Mutating a minibinder against a bacterial DUF938 protein

The target was a bacterial DUF938 domain-containing protein.

Target sequence: MSPLPDQRLYAPATERNREAILQVLGEVLPKQGLVLEVASGTGQHSTYFAPRFPHLTWQPSDPAESSLASITSWQAYHPAPNLLPPLRLDACEPLLELDNCAAILCINMIHIAPWQATFGLLQLAQRLLLPGGILYLYGPFKETKPLAPSNVDFDYGLRLQDPAWGIRDLTEVIHSAQAQNLHHLTTIAMPANNLSVILEKGPAASPSIEDESY

Starting binder sequence: MSKNEREEVKRPIIVELLEGINGDDEELKSFTAKEIVEVLQEYFKDPKNDPRKLSIEEGKEVLRKYRESQ

Computed backbone of the complex, before any changes:
């Protein structure tokens, strides 16, 4: 029997953070439904998380062809019955034919992309999440306190590669999410000066949303 | 939605090496982000060097050789 071609890519950060992320996901993910993973990258997170949440359906995605190949290869080597084949999805142009989902995860994308990707992610979450559904963000964010020195240096390195990249202001992300009916539930400190940011989809807009704001 | 090759290039080894600043790799932590980005960008000016094919260990070797030449 010939082995499958091994197209697996490796991101060491994924191995460092998956246990801490898993613990938070265990507390916040819904009991059933589809989880859309935006910017799944290598596929290491999806193949690790999906079998640990067998009650959920796991939908990986990424815009990059090399990522899609890597995700597929990881699945071939670590199959799980609830893990779907990856979808091509670019958060900057979030055109996805999907009915709805119970949760959306976005791990380490926001700072390695232009702001348009954050905006597109929020639009996608507003459209796809069921009321009470969860948007989970993980990565470094700017808060009222100064960034840790390693994050200052990391942010500088990101901006050297692309001036549109960079560590985002958490207040600005939360404010932009509120405009999309996504409400901040909590922020959890994570190892390596990262945050888990949990947002919740509010109730469906009433025909008189102006009356509620009045 | 199709993506172009430029977006695939924006997820290269350089970001993974930069992530090492926040990790447990003492060698990577000894470099500044400026060093990592500039050394690897110069290395990739040679068309034989494909950023999507370079391993973490090979990237560290490029940085190590730069440091030794200083």
């Amino acid at each position: 029997m010939s082995p499958l071609p091994d197209q697996r890519l490796y991101a060491p950060a994924t191995e460092r953070n998956r246990e801490a992320i898993l613990q938070v996901l265990g507390e916040v993910l819904p009991k059933q439904g589809l989880v859309l993973e935006v910017a799944s990258g290598t596929g290491q997170h999806s193949t690790y998380f999906a079998p640990r949440f067998p009650h959920l359906t796991w939908q990986p995605s990424d815009p990059a062809e090399s990522s899609l190949a890597s995700i597929t290869s990881w699945q071939a080597y670590h199959p799980a019955p609830n893990l779907l084949p990856p979808l091509r999805l670019d958060a900057c142009e979030p055109l996805l034919e999907l009915d709805n989902c119970a949760a959306i995860l976005c791990i380490n994308m926001i700072h390695i992309a232009p702001w348009q990707a954050t905006f597109g992610l929020l639009q996608l979450a507003q459209r796809l999440l069921l009321p009470g559904g969860i948007l989970y963000l993980y990565g470094p964010f700017k808060e009222t306190k100064p960034l840790a020195p390693s994050n200052v240096d990391f942010d500088y390195g990101l901006r050297l590669q692309d001036p549109a990249w960079g560590i985002r202001d958490l207040t600005e992300v939360i404010h932009s999410a509120q405009a999309q009916n996504l409400h901040h539930l909590t922020t959890i400190a994570m190892p390596a000066n990262n945050l888990s940011v949990i947002l919740e989809k509010g109730p469906a807009a009433s025909p008189s949303i102006e009356d509620e704001s009045y | 939605m199709s993506k172009n090759e430029r977006e695939e290039v924006k997820r290269p080894i350089i970001v993974e090496l930069l992530e090492g600043i926040n990790g447990d790799d003492e060698e990577l932590k000894s470099f500044t982000a400026k060093e990592i980005v500039e050394v690897l960008q110069e290395y990739f000016k040679d068309p034989k060097n494909d950023p999507r094919k370079l391993s973490i260990e090979e990237g560290k070797e490029v940085l190590r050789k730069y440091r030794e030449s200083q």

All structures and effects on binding described here were computed, and none has been tested by experiment.

1. The first candidate combined I14N, Q41L and R52L. Binder Ile14 had packed against target Gln161, while Gln41 grazed target Leu160 and Gln161, and Arg52 grazed target Ser66. Predicted binding was sharply reduced, and no reliable pose emerged. Losing the Ile14 packing may have mattered, but the three effects could not be separated.

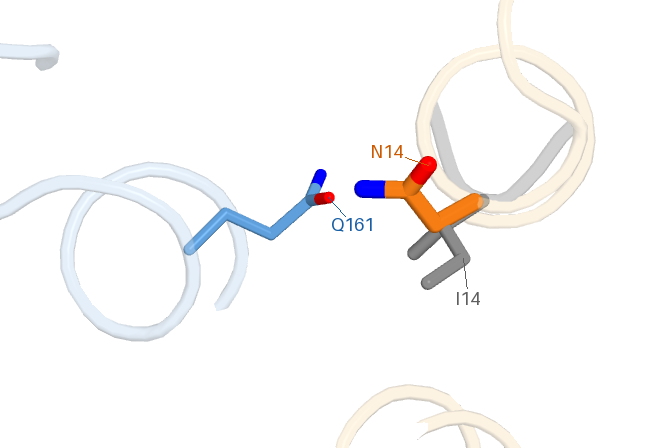
I14N near target Gln161, overlaid on the earlier pose, with the old side chain gray, the new one orange and target residues blue. Dashes in these pictures mark polar contacts in a single prediction; some don't hold up in repeat predictions, and the text doesn't count them.

2. E7L replaced a glutamate in the binder's first helix that had no steady contact with the target. Predicted binding fell steeply, again without a dependable pose. The contacts did not explain why.

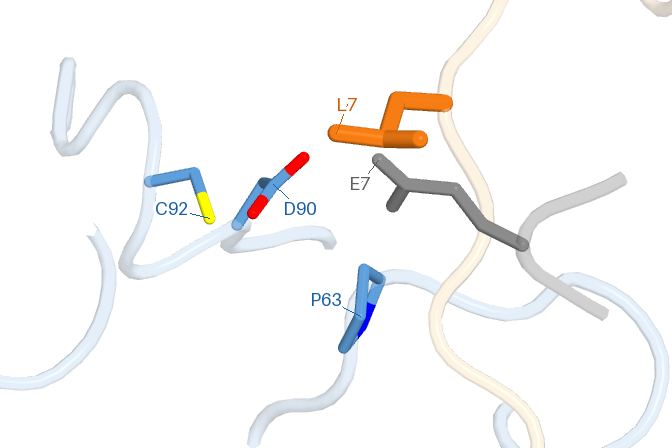
E7L overlaid on the earlier pose, with target Pro63, Asp90 and Cys92.

3. E7R, E8I and L18Y came together in the first helix. Glu7 had no regular partner, Glu8 lay against target Ala64, and Leu18 packed on target Phe154 and Gly157. Predicted binding was reduced, and the binder docked differently. Arg7 hydrogen-bonded to the backbone of target Asp6 and Tyr10, and Ile8 only brushed the target. Tyr18 packed on target Ser150 and Phe154 and hydrogen-bonded to Asn151. These contacts apparently did not make up for the original arrangement, and the starting binder remained the working design.

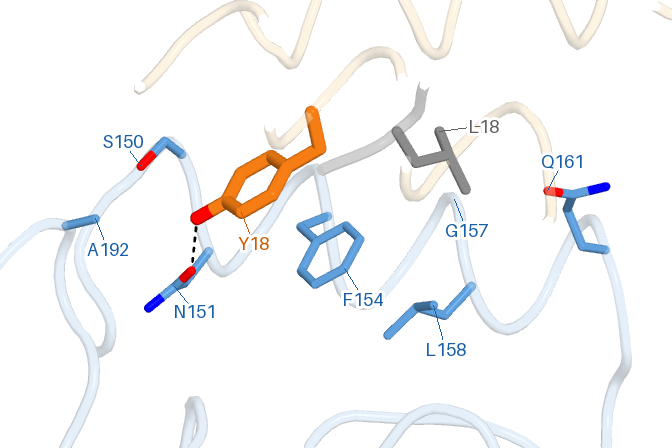
L18Y with target residues including Ser150, Asn151, Phe154 and Gly157.

4. E19Y changed a first-helix glutamate that rested on target Ala13 and Phe154. Predicted binding improved. Tyr19 kept both contacts, added packing on target Asn108 and hydrogen-bonded to target His111. An aromatic ring probably suited these nonpolar neighbors better than a carboxylate, while its hydroxyl could reach a polar partner. This became the working design.

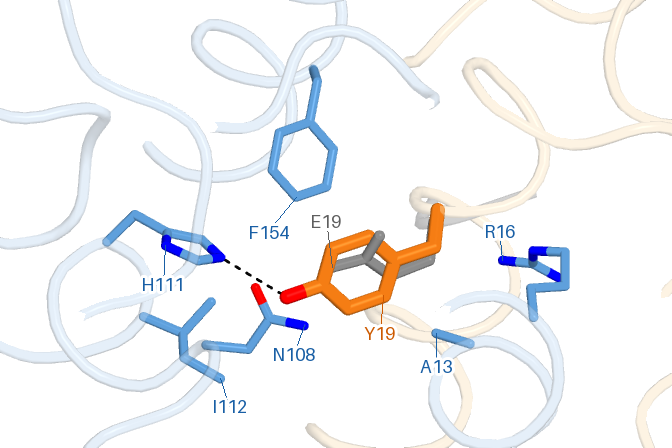
E19Y with target residues including Ala13, Asn108, His111 and Phe154.

5. R11K exchanged one positive side chain for another in the first helix, where Arg11 packed on target Trp165. Predicted binding was essentially unchanged. Lys11 kept that packing and formed a salt bridge with target Asp162, suggesting that either long, basic residue could serve. The mutation was not kept.

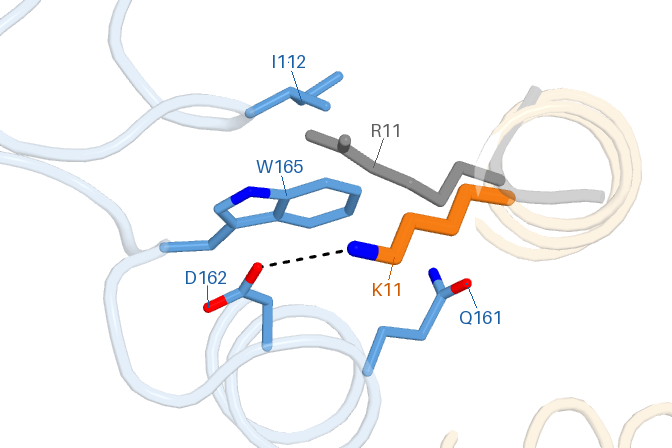
R11K with target Ile112, Gln161, Asp162 and Trp165.

6. G23S added a side chain in the loop after the first helix, where Gly23 had only skimmed target Arg16. The candidate showed improved predicted binding. Ser23 packed against Arg16, and hydrogen bonds appeared from binder Glu8 to target Ser66 and from binder Asn22 to target Asn193. Serine may have filled a small gap or steadied the loop, being less flexible than glycine. It joined Tyr19 in the working design.

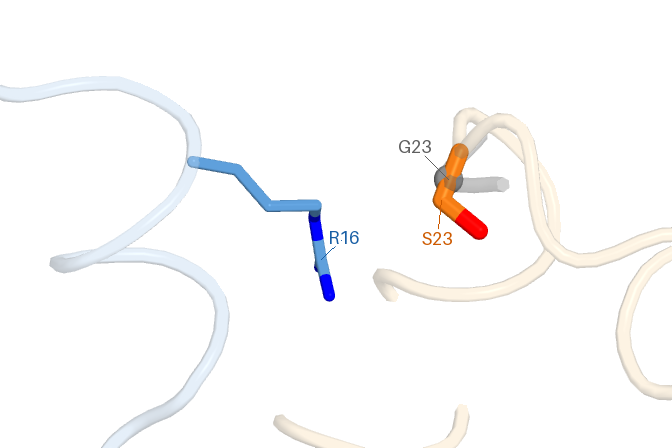
G23S beside target Arg16.

7. R11K was tried on this new background, where Arg11 packed on target Trp165, formed a salt bridge with Asp162 and hydrogen-bonded to the Gln161 backbone. Predicted binding stayed about level. Lys11 retained the packing and salt bridge but not the hydrogen bond, and binder Glu8 lost target Ala64 and Ser66. The lost contacts seemed to count for little. Arg11 stayed.

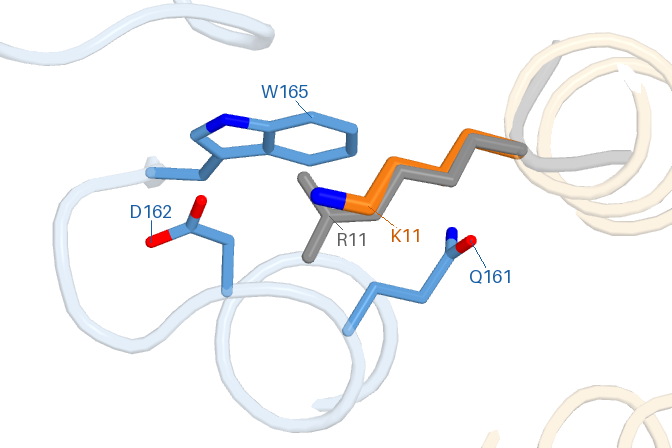
R11K with target Gln161, Asp162 and Trp165.

8. I21K put a charge near the end of the first helix, where Ile21 packed on target Ser150. This reduced predicted binding. Lys21 formed a salt bridge with target Asp153 but gave up Ser150, while binder Val15 lost target Trp165 and binder Asn22 lost its bond to target Asn193. The ion pair was probably worth less than the close fit it displaced, and the mutation was dropped.

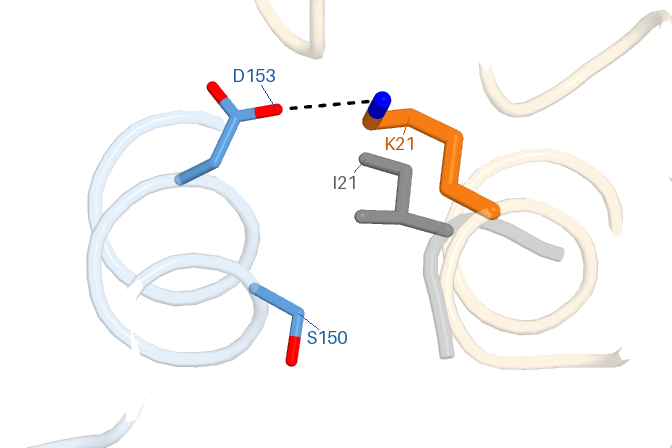
I21K with target Ser150 and Asp153.

9. Y19Q replaced the tyrosine that now packed on target Ala13, Asn108, Ile112 and Phe154 and hydrogen-bonded to His111. A large reduction in predicted binding followed. Of those partners, Gln19 kept only Phe154, and several contacts elsewhere also disappeared. Glutamine, like the original glutamate, seemed to lack the ring surface and reach this site needed. Tyr19 was retained.

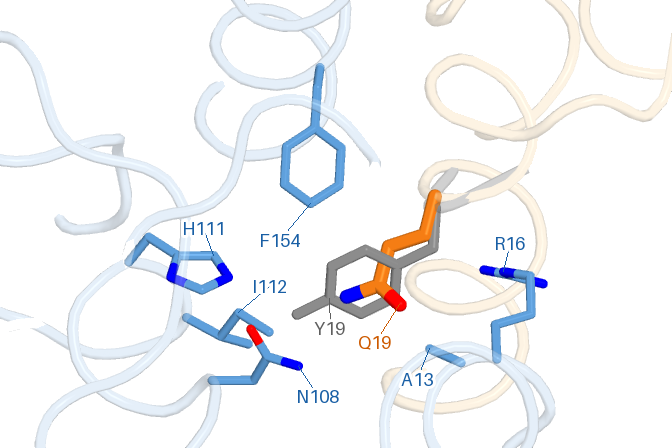
Y19Q with target residues including Ala13, Asn108, His111, Ile112 and Phe154.

10. V15T introduced a hydroxyl midway along the first helix, where Val15 packed on target Ile112 and Trp165. Predicted binding hardly moved. Thr15 hydrogen-bonded to target Gln161 instead, while binder Tyr19 lost target Ile112 and binder Glu8 lost target Ser66. With the two side chains so alike in shape, the new bond may simply have offset the losses. The working design kept valine.

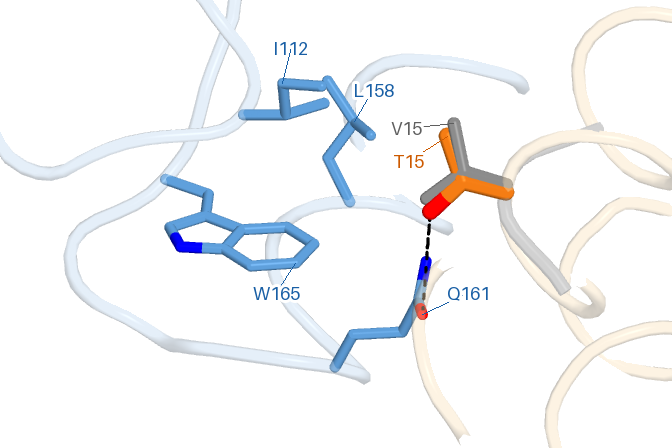
V15T with target Ile112, Leu158, Gln161 and Trp165.

11. The next candidate carried V15A, L18Y and R52Y. Val15 had packed on target Ile112 and Trp165, Leu18 on target Phe154 and Gly157, and the loop residue Arg52 had no consistent partner. Predicted binding was greatly reduced, with no trustworthy pose. Alanine could have left a gap and tyrosine could have crowded the target helix at Gly157, but neither was tested alone. All three mutations were discarded.

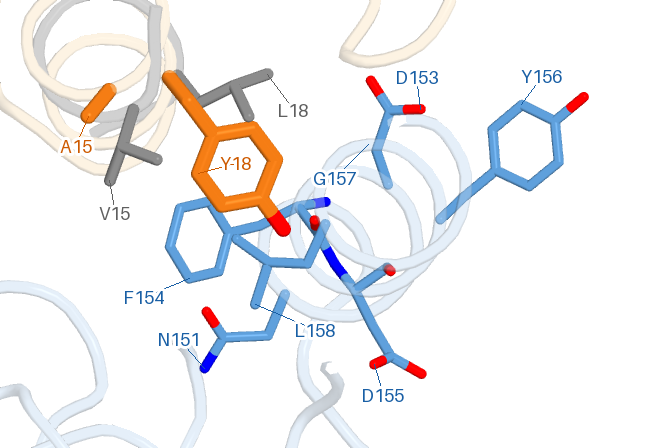
L18Y and V15A overlaid on the earlier pose, with target residues including Phe154, Gly157 and Leu158.

12. K10M, R11K and V15T were combined in the first helix. Lys10 had no steady contact, Arg11 engaged target Gln161, Asp162 and Trp165, and Val15 packed on target Ile112 and Trp165. Predicted binding was improved. Met10 lightly touched target Gln161, Thr15 hydrogen-bonded to it, and Lys11 packed on it while keeping Trp165 and the Asp162 salt bridge. Binder Glu8 left target Ala64 and Ser66 and sat near the like-charged Asp162. R11K and V15T had each been neutral alone, so the gain may have come from Met10 or from the three fitting together around Gln161. All three entered the working design.

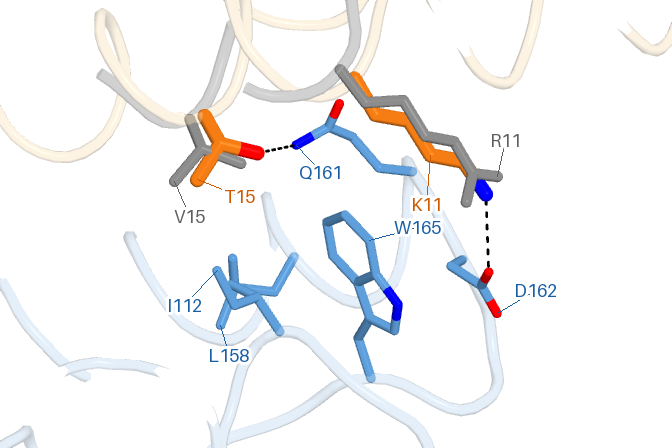
R11K and V15T with target residues including Gln161, Asp162 and Trp165.

13. L18R placed arginine where Leu18 packed on target Phe154 and Gly157. Predicted binding dropped sharply, and the pose became uncertain. A phenylalanine beside a glycine offers a nonpolar surface close to the helix backbone, which likely could not accommodate a long, charged side chain. Both candidates with tyrosine here had also lost ground, consistent with a snug site. Leu18 stayed.

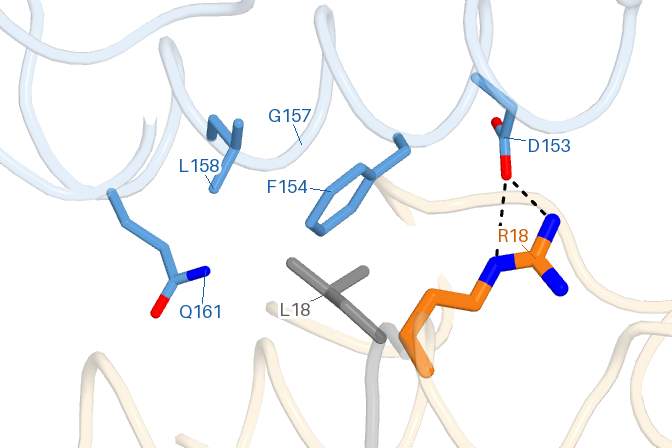
L18R with target residues including Phe154, Gly157 and Leu158.

14. I56R altered the binder's fourth helix, where Ile56 packed on target Pro12. The result was reduced predicted binding. Arg56 left Pro12 and lay close to target Arg16. Binder Glu16 gained a salt bridge with that arginine, but packing on target Ala11, Asn108 and Ala192 was lost. Charge repulsion and poorer packing plausibly outweighed the gain, and Ile56 was kept.

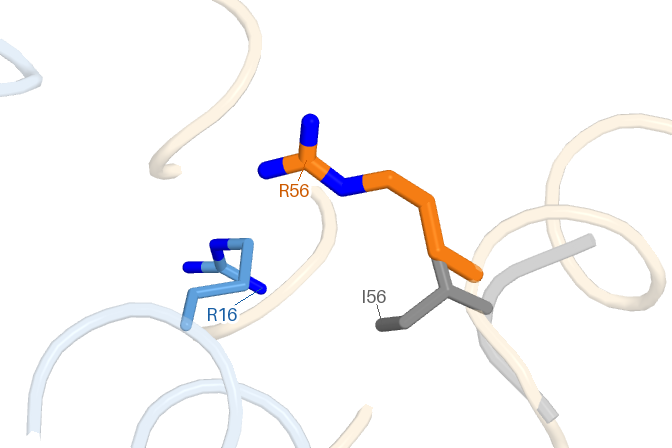
I56R near target Arg16, with the old binder overlaid on the new pose.

15. Y19S, N22E and V37A were made together. Tyr19 had contacted target Ala13, Asn108, His111 and Phe154, while Asn22 hydrogen-bonded to target Ser150, Asn151 and Asn193 and packed on Ala192. Val37, in the third helix, packed on target Gly157, Leu160 and Gln161. Predicted binding was strongly reduced. Ser19 traded the tyrosine's contacts for hydrogen bonds to target Arg16, Glu22 kept much the same partners, and Ala37 reached only Leu160. Given Y19Q, losing the ring was a likely contributor, though the other mutations may have added to the damage. None was carried forward.

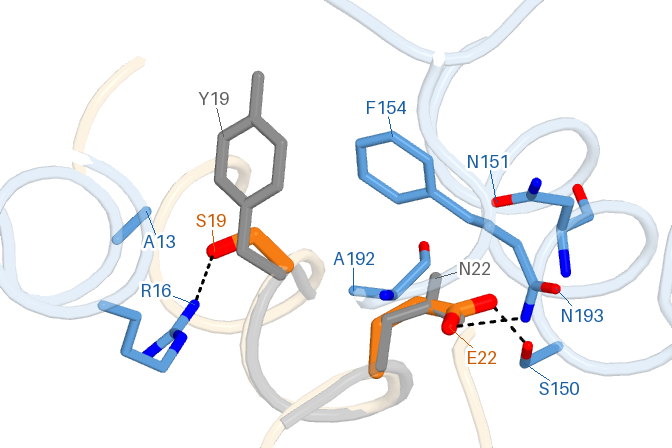
N22E and Y19S with target residues including Arg16, Ser150, Asn151, Phe154 and Asn193.

16. A33E enlarged a third-helix alanine that packed on target Asp153 and hydrogen-bonded to it through the binder backbone. Predicted binding fell by a wide margin. Glu33 packed on target Asp153 and Gly157, but the backbone bond was gone and two negative charges lay close together. Binder Ile21 also lost target Ser150. Repulsion and added bulk probably disturbed this close approach, and the mutation was rejected.

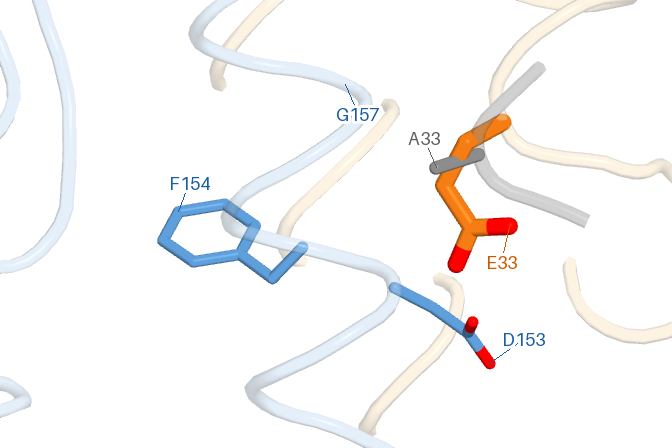
A33E with target Asp153, Phe154 and Gly157.

The best design was candidate 12, carrying K10M, R11K, V15T, E19Y and G23S. Its predicted binding was greatly improved over the start, and its interface was modeled with confidence.

Final binder sequence: MSKNEREEVMKPIITELLYGINSDDEELKSFTAKEIVEVLQEYFKDPKNDPRKLSIEEGKEVLRKYRESQ

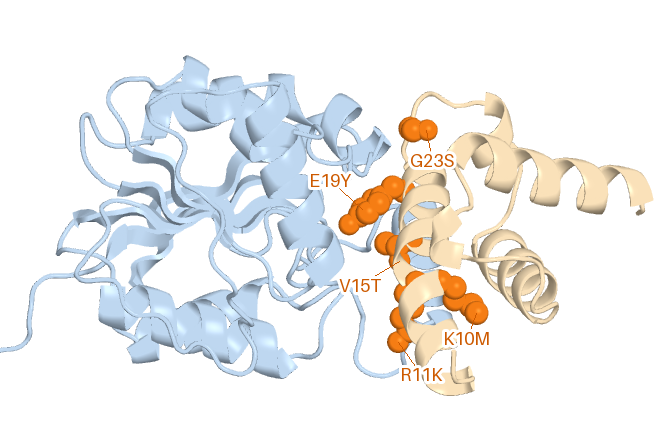
The final complex, with the target pale blue, the binder pale orange and the side chains that differ from the start as orange spheres.

Overall, the predictions favored close, mostly nonpolar packing along the target helix from Ser150 to Gln161, supplied by binder Ile14, Leu18, Ile21, Ala33 and Val37. They favored tyrosine at binder position 19, spanning target Ala13, Asn108, His111 and Phe154, serine over glycine at 23 beside target Arg16, and isoleucine at 56 against target Pro12. Binder position 11 accepted either arginine or lysine next to target Asp162 and Trp165, and position 15 either valine or threonine. Methionine at 10 helped only as part of a tested trio, while binder Asn22 supplied hydrogen bonds to target Ser150, Asn151 and Asn193.

The predictions argued against losing the ring at binder position 19, against leucine at 7, and against putting charged residues at the packing positions 18, 21, 33 and 56. Like charges beside target Asp153 or Arg16 fared poorly, and even a new salt bridge did not repay the loss of good packing.